A minibinder against an ester cyclase, mutant by mutant

The starting design was a helical minibinder of 81 residues, seated against a largely hydrophobic patch of helix and loops on an ester cyclase from the Terrabacteria group. All the structures and binding changes described here came from computational prediction, and none was observed experimentally.

Target sequence: MTLNPMDFATRFFKGQDELKGLLKPELCAPTYVAEIVGFPPMDAAGHGEFGRAFYAAFPDIYHTIDEALSTDDGIVVRFTLRGTHKAPFMGIPATNRVITVSAIVLLTVVNDQVTHLRAIFDQLGMMRQLGVVPS

Starting binder sequence: SSEEVVEMIRAILSAILTGAEIKEAGKKLLKLAKKKGYTVQEALDLVKEEGEKNPEFSPLSVVVLRYALKFADKEAEEAAQ

Backbone model:
Amino acid sequence: MTLNPMDFATRFFKGQDELKGLLKPELCAPTYVAEIVGFPPMDAAGHGEFGRAFYAAFPDIYHTIDEALSTDDGIVVRFTLRGTHKAPFMGIPATNRVITVSAIVLLTVVNDQVTHLRAIFDQLGMMRQLGVVPS
Amino acid sequence: SSEEVVEMIRAILSAILTGAEIKEAGKKLLKLAKKKGYTVQEALDLVKEEGEKNPEFSPLSVVVLRYALKFADKEAEEAAQ
């Protein structure tokens, strides 16, 4: 089956929006590992908790899929997250500020399931938008 | 005693940490927990309990610290081989 990158990205990330941060279990292989730059590696349960915590702090957060491209073993997705900071987040009390954060994600896909997620998102930009500046 | 471990957990959960700081916090907490006679699972349980008791702590910080502990433990086991 030929993987449609935009369709898969939509199912995965807009699915995450629908589940308020949890991952669709049918899209995650049993060997699923998420490696997000700056964070420890996580299995599917951990990445789901990670996502849920983001949606807890930004209840209106959502993905906009900017582009999705096929690779030999999966897809590359560039998306934008937008949300309003309404609850504590990584030591920062609610600011009510809006964030707009770009990310690039590599998904390794086998039999319509993700086996690896490797991602980077604009963490410095997010912290600046929240009003946090390292001294 | 558990008081020192819990105090370190609270300090970590209230801090703004990124990248290498998160991984280092996991290593420091693992070292203290083992020194005080706690297993990795017991330390993970203490982190979860502190997050549940204190809604001002970010749920993200709790998840990240739990997985930093898991990763630190895995690295320590691999280094011992």
């Amino acid at each position: 089956m030929t993987l449609n990158p935009m369709d898969f990205a939509t199912r995965f990330f807009k699915g995450q929006d629908e589940l308020k941060g949890l991952l669709k279990p049918e899209l995650c292989a049993p060997t699923y590992v998420a490696e997000i730059v700056g964070f420890p590696p996580m299995d599917a349960a951990g990445h789901g908790e990670f996502g849920r915590a983001f949606y807890a702090a930004f209840p209106d957060i959502y993905h906009t899929i900017d582009e999705a491209l096929s690779t030999d073993d999966g897809i590359v997705v560039r998306f934008t997250l937008r949300g309003t900071h309404k609850a504590p987040f990584m030591g920062i009390p609610a600011t009510n500020r809006v964030i707009t954060v770009s990310a690039i994600v590599l998904l390794t896909v086998v039999n319509d399931q993700v086996t690896h997620l490797r991602a980077i998102f604009d963490q410095l930009g997010m912290m600046r938008q929240l009003g946090v500046v390292p001294s | 005693s558990s008081e020192e471990v819990v105090e370190m957990i609270r300090a970590i959960l209230s801090a703004i940490l990124t990248g290498a700081e998160i991984k280092e916090a996991g290593k420091k907490l693992l070292k203290l927990a083992k020194k005080k006679g706690y297993t990795v699972q017991e330390a993970l349980d203490l982190v979860k309990e502190e997050g549940e008791k204190n809604p001002e702590f970010s749920p993200l910080s709790v998840v990240v610290l739990r997985y930093a502990l898991k990763f630190a433990d895995k690295e320590a086991e691999e280094a011992a081989q």

Helix 4 of the binder made most of the interface. Its L60 sat among target F50, A53, F54, F89 and M90, with binder P59, V63 and V64 extending the nonpolar face. Further along, binder R66 formed a salt bridge with target E49, and binder Y67 hydrogen-bonded to target D43 and the backbone of G46. Outside that helix, binder I16 and S58 rested on the target loop spanning P88 to I92, and binder I22 met target F39. Each mutant was built on the best design so far, which I call the baseline.

The predicted outcome for V63I, relative to the baseline, was a wash, and valine stayed. Valine had lain against target E49 and F50, whereas isoleucine kept only E49. The salt bridge from binder R66 was also lost, while a backbone hydrogen bond appeared between binder A20 and target G38, so gains and losses may have cancelled.

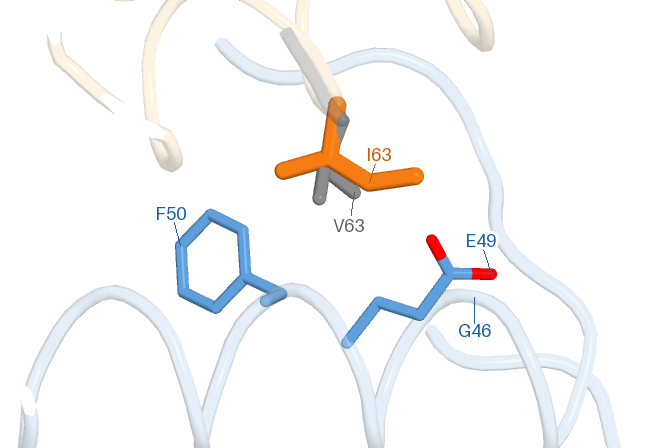
V63I beside target G46, E49 and F50, with the old side chain in gray, the new one in orange and target residues in blue. Only one of the repeated predictions is pictured each time, with dashes for its possible hydrogen bonds; only those that persist from model to model count as bonds in the text.

With S14N, the binder was predicted to hold the target about as well as the baseline, and the mutation was not kept. Serine and asparagine at this helix 1 position both merely grazed target G91, so exchanging one small polar group for another probably mattered little.

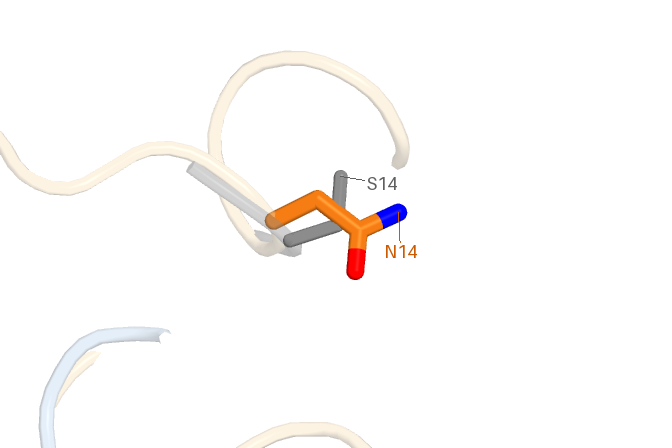
S14N, with no target residue close enough to be drawn.

Computed against the baseline, P59F came out negative for binding. Proline, at the start of helix 4, had rested on target A53. The mutant adopted a different pose, with phenylalanine against target V37, I104, L106, R118, A119 and I120. The ring may not have fitted the original seat, and its new hydrophobic neighbours apparently did not compensate.

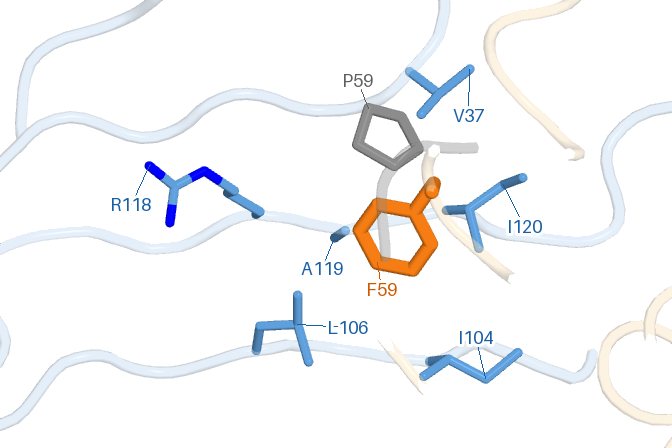
P59F with target V37, I104, L106, R118, A119 and I120, the old binder laid onto the new pose.

For F71V, the modelled result was no real change in binding, so the baseline stood. Phenylalanine on helix 4 had contacted target P41, and valine reached both P40 and P41. Binder A20 gained its backbone bond to target G38, and binder I22 and K23 settled against target M90 and F39, respectively. The aromatic ring seemed dispensable, though the added contacts brought no net benefit.

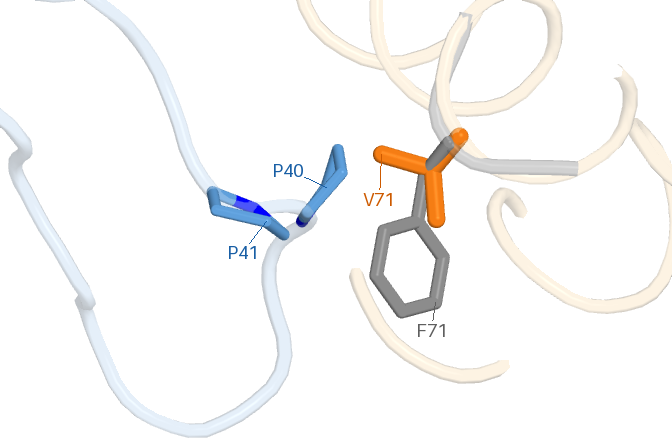
F71V beside target P40 and P41.

The V63A mutant was predicted to bind far more loosely than the baseline. Valine had covered target E49 and F50, but with alanine the binder could not be placed reliably. Since isoleucine was tolerated, I infer that this position needed more nonpolar bulk than a methyl group supplies.

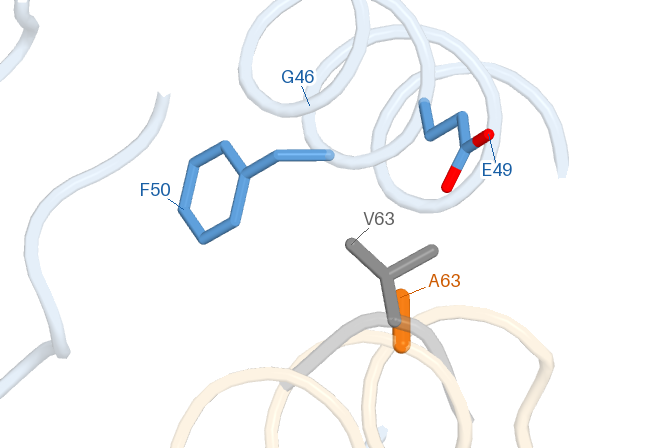
V63A with target G46, E49 and F50.

Set against the baseline, I22F with A68E was computed to be strongly negative for binding. Binder I22 on helix 2 had leaned on target F39, and binder A68 on helix 4 had just reached target P40. The mutant had no dependable pose. Crowding by the ring or a charge beside a nonpolar loop could have been responsible, but the pair did not separate these possibilities.

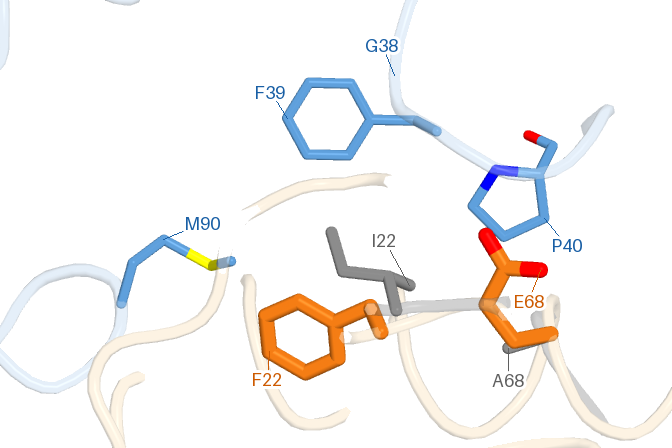
I22F and A68E near target G38, F39, P40 and M90, the mutant laid onto the earlier design's pose.

The predicted outcome for G19M was a large loss from the baseline. This helix 2 glycine had only brushed target G38, yet methionine left the binding mode uncertain. Glycine may have allowed a close approach to the target loop, or a backbone conformation that other residues adopt less easily.

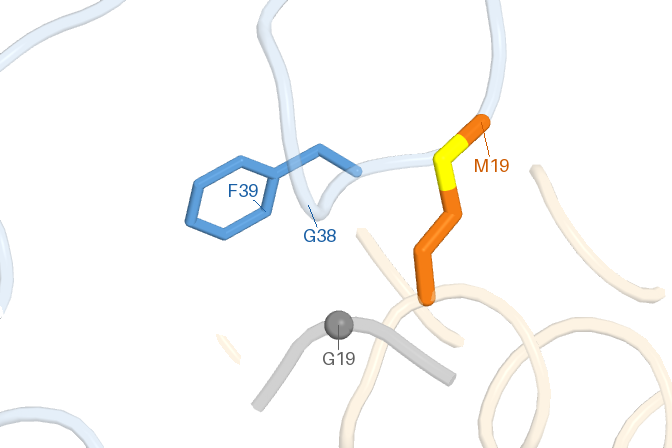
G19M beside target G38 and F39.

With Y67N, the binder was expected to hold the target much more weakly than the baseline. Tyrosine had lain across target P40, M42 and G46 while hydrogen-bonding to D43 and the G46 backbone. Asparagine retained only the M42 contact. Although polar, it was presumably too short to reach those partners or cover the same surface.

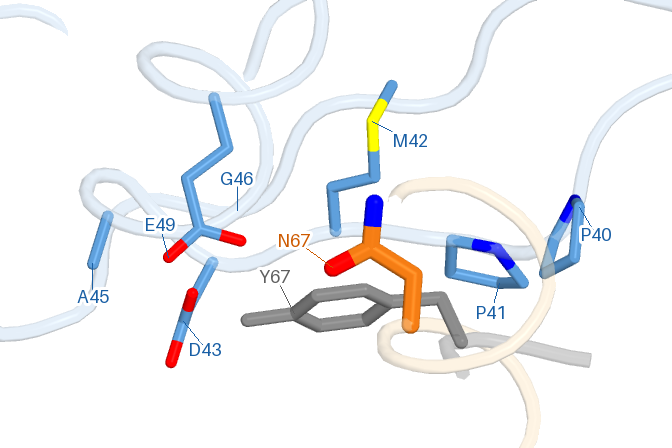
Y67N with target P40, P41, M42, D43, A45, G46 and E49.

The calculation for G19E with I22M came out heavily negative for binding relative to the baseline. The original helix 2 residues had sat by target G38 and F39, and the mutant found no convincing placement. That fitted a need for glycine at binder position 19, although I22M could also have contributed.

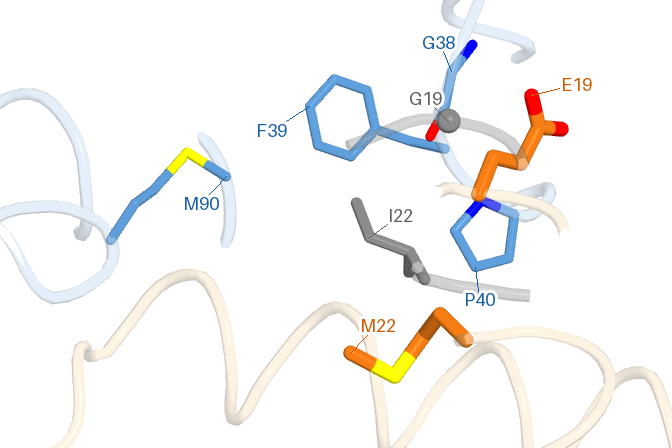
G19E and I22M near target G38, F39, P40 and M90.

For K23T, the predicted result was a gain in binding, and this mutant became the baseline. Lysine on helix 2 had grazed target F39, while threonine lightly touched G38, F39 and P40, and binder A20 formed its backbone hydrogen bond to target G38. The shorter side chain may have let the helix settle against the loop. That bond had also appeared in V63I and F71V without a net gain, so it was at most a partial explanation.

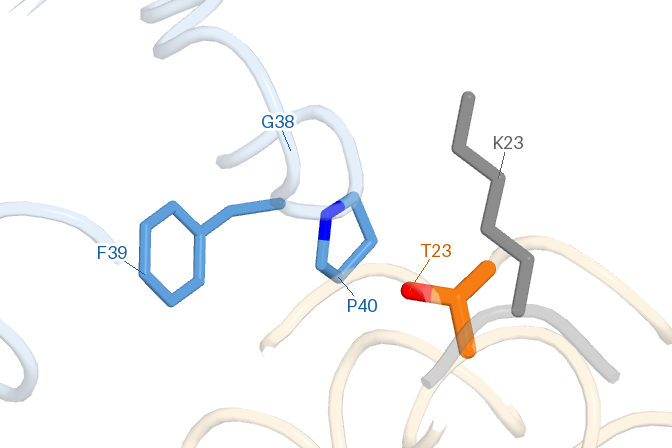
K23T beside target G38, F39 and P40.

Adding Y67F gave a binder predicted to bind more loosely than the new baseline. The ring still lay on target P40, M42 and G46, but the hydrogen bonds to D43 and the G46 backbone were gone. Because phenylalanine lacks only the hydroxyl, this was good evidence that those bonds contributed.

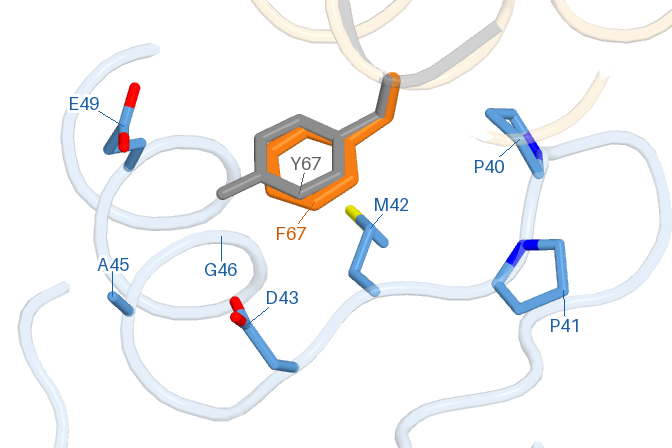
Y67F with target P40, P41, M42, D43, A45, G46 and E49.

Computed against the baseline, S58I was sharply negative for binding. This loop serine had nestled against target F89 and hydrogen-bonded to the backbone of M90. With isoleucine, no reliable pose emerged. Its side chain cannot make that bond and may also have been too bulky, however hydrophobic the surroundings.

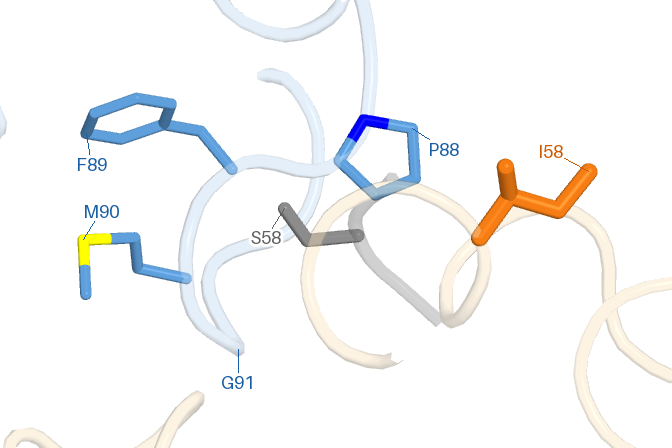
S58I near target P88, F89, M90 and G91, the mutant laid onto the earlier design's pose.

The modelled outcome for R66Y, compared with the baseline, was a large loss of binding. Arginine had paired with target E49, whereas tyrosine made no persistent target contact. Losing the charge pair was a plausible cause, but V63I had lost it without a net penalty, so either that mutant compensated or tyrosine carried a further cost.

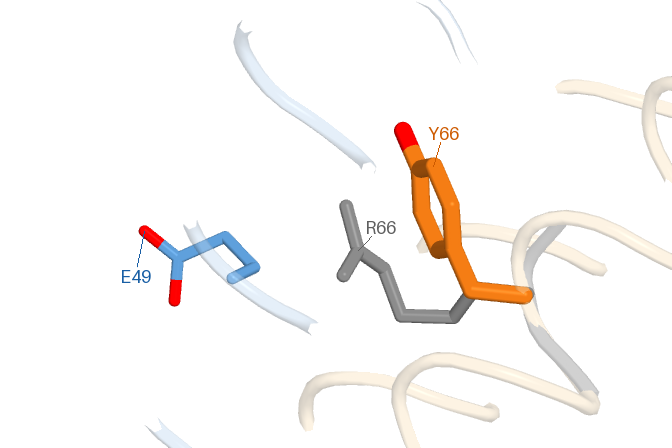
R66Y beside target E49.

With A11S and Y67F together, predicted binding was weaker than the baseline's. Neither alanine nor serine at binder position 11, in helix 1, held a contact with the target, and binder F67 again kept the packing without the hydrogen bonds. Y67F alone seemed enough to explain the result.

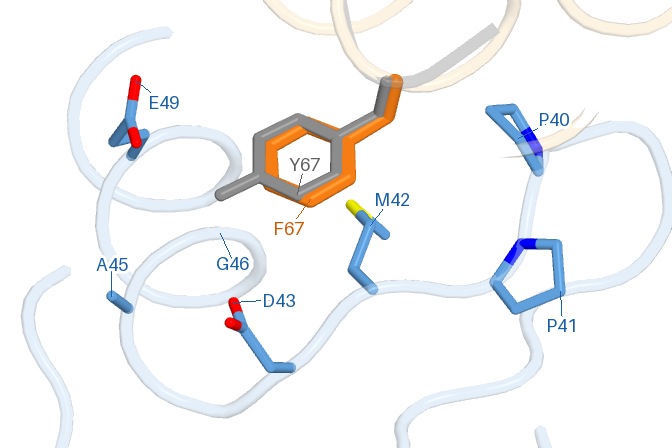
The Y67F mutation of this pair, with target P40, P41, M42, D43, A45, G46 and E49.

The calculation for E21Q with Y67F came out negative for binding against the baseline. Binder E21 on helix 2 had made no lasting contact, while glutamine skimmed target S135 and binder T18 came to rest on target P134. These contacts at the target's C-terminal end apparently did not make up for the missing tyrosine hydrogen bonds.

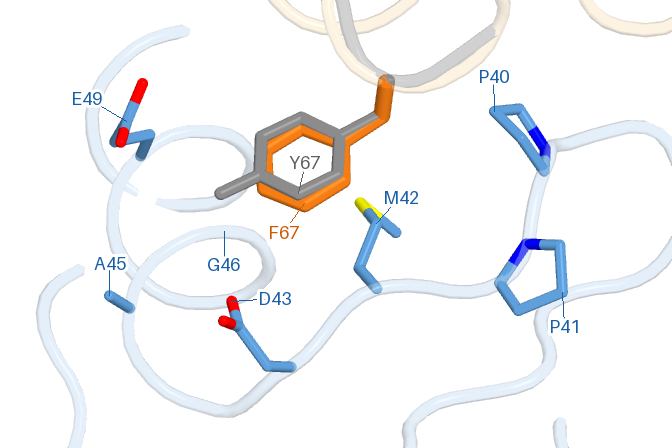
Y67F from this mutant, among target P40, P41, M42, D43, A45, G46 and E49.

The predicted outcome for E56D with F71Q was a gain over the baseline, and both mutations were kept. Aspartate in the binder loop grazed target P88 as glutamate had, and glutamine lay against target P41 as phenylalanine had. The contacts did not explain the improvement, and neither mutation was tested alone.

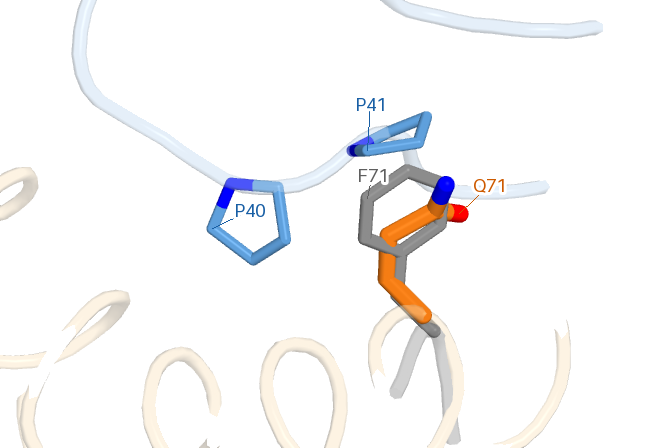
F71Q beside target P40 and P41.

The best design overall thus carried K23T, E56D and F71Q. It was predicted to bind far better than the start, with a confidently modelled interface. The helix 4 contacts were preserved, binder A20 was bonded to target G38, and binder I22 now rested on target M90.

Final binder sequence: SSEEVVEMIRAILSAILTGAEITEAGKKLLKLAKKKGYTVQEALDLVKEEGEKNPDFSPLSVVVLRYALKQADKEAEEAAQ

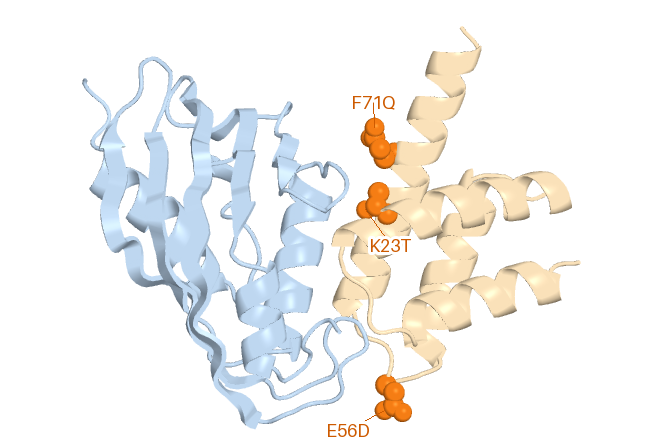
The final complex, with the target in pale blue, the binder in pale orange and side chains that differ from the start as orange spheres.

Against this target, the predictions favored a nonpolar helical face, formed by binder L60, V63 and V64, over the patch around target F50. L60 and V64 were never varied, so their importance rested on their contacts, while position 63 accepted valine or isoleucine but not alanine. Around that face, the preferred binder residues were tyrosine at 67, with both ring and hydroxyl, for target P40 to G46, arginine at 66 for target E49, and serine at 58 for the backbone of target M90. At the binder's edges, threonine was favored over lysine at 23, and position 71 needed no aromatic ring. The predictions argued against replacing binder G19 with a long side chain, adding hydrophobic bulk at 58 or 59, combining I22F with A68E, or giving up the tyrosine at 67.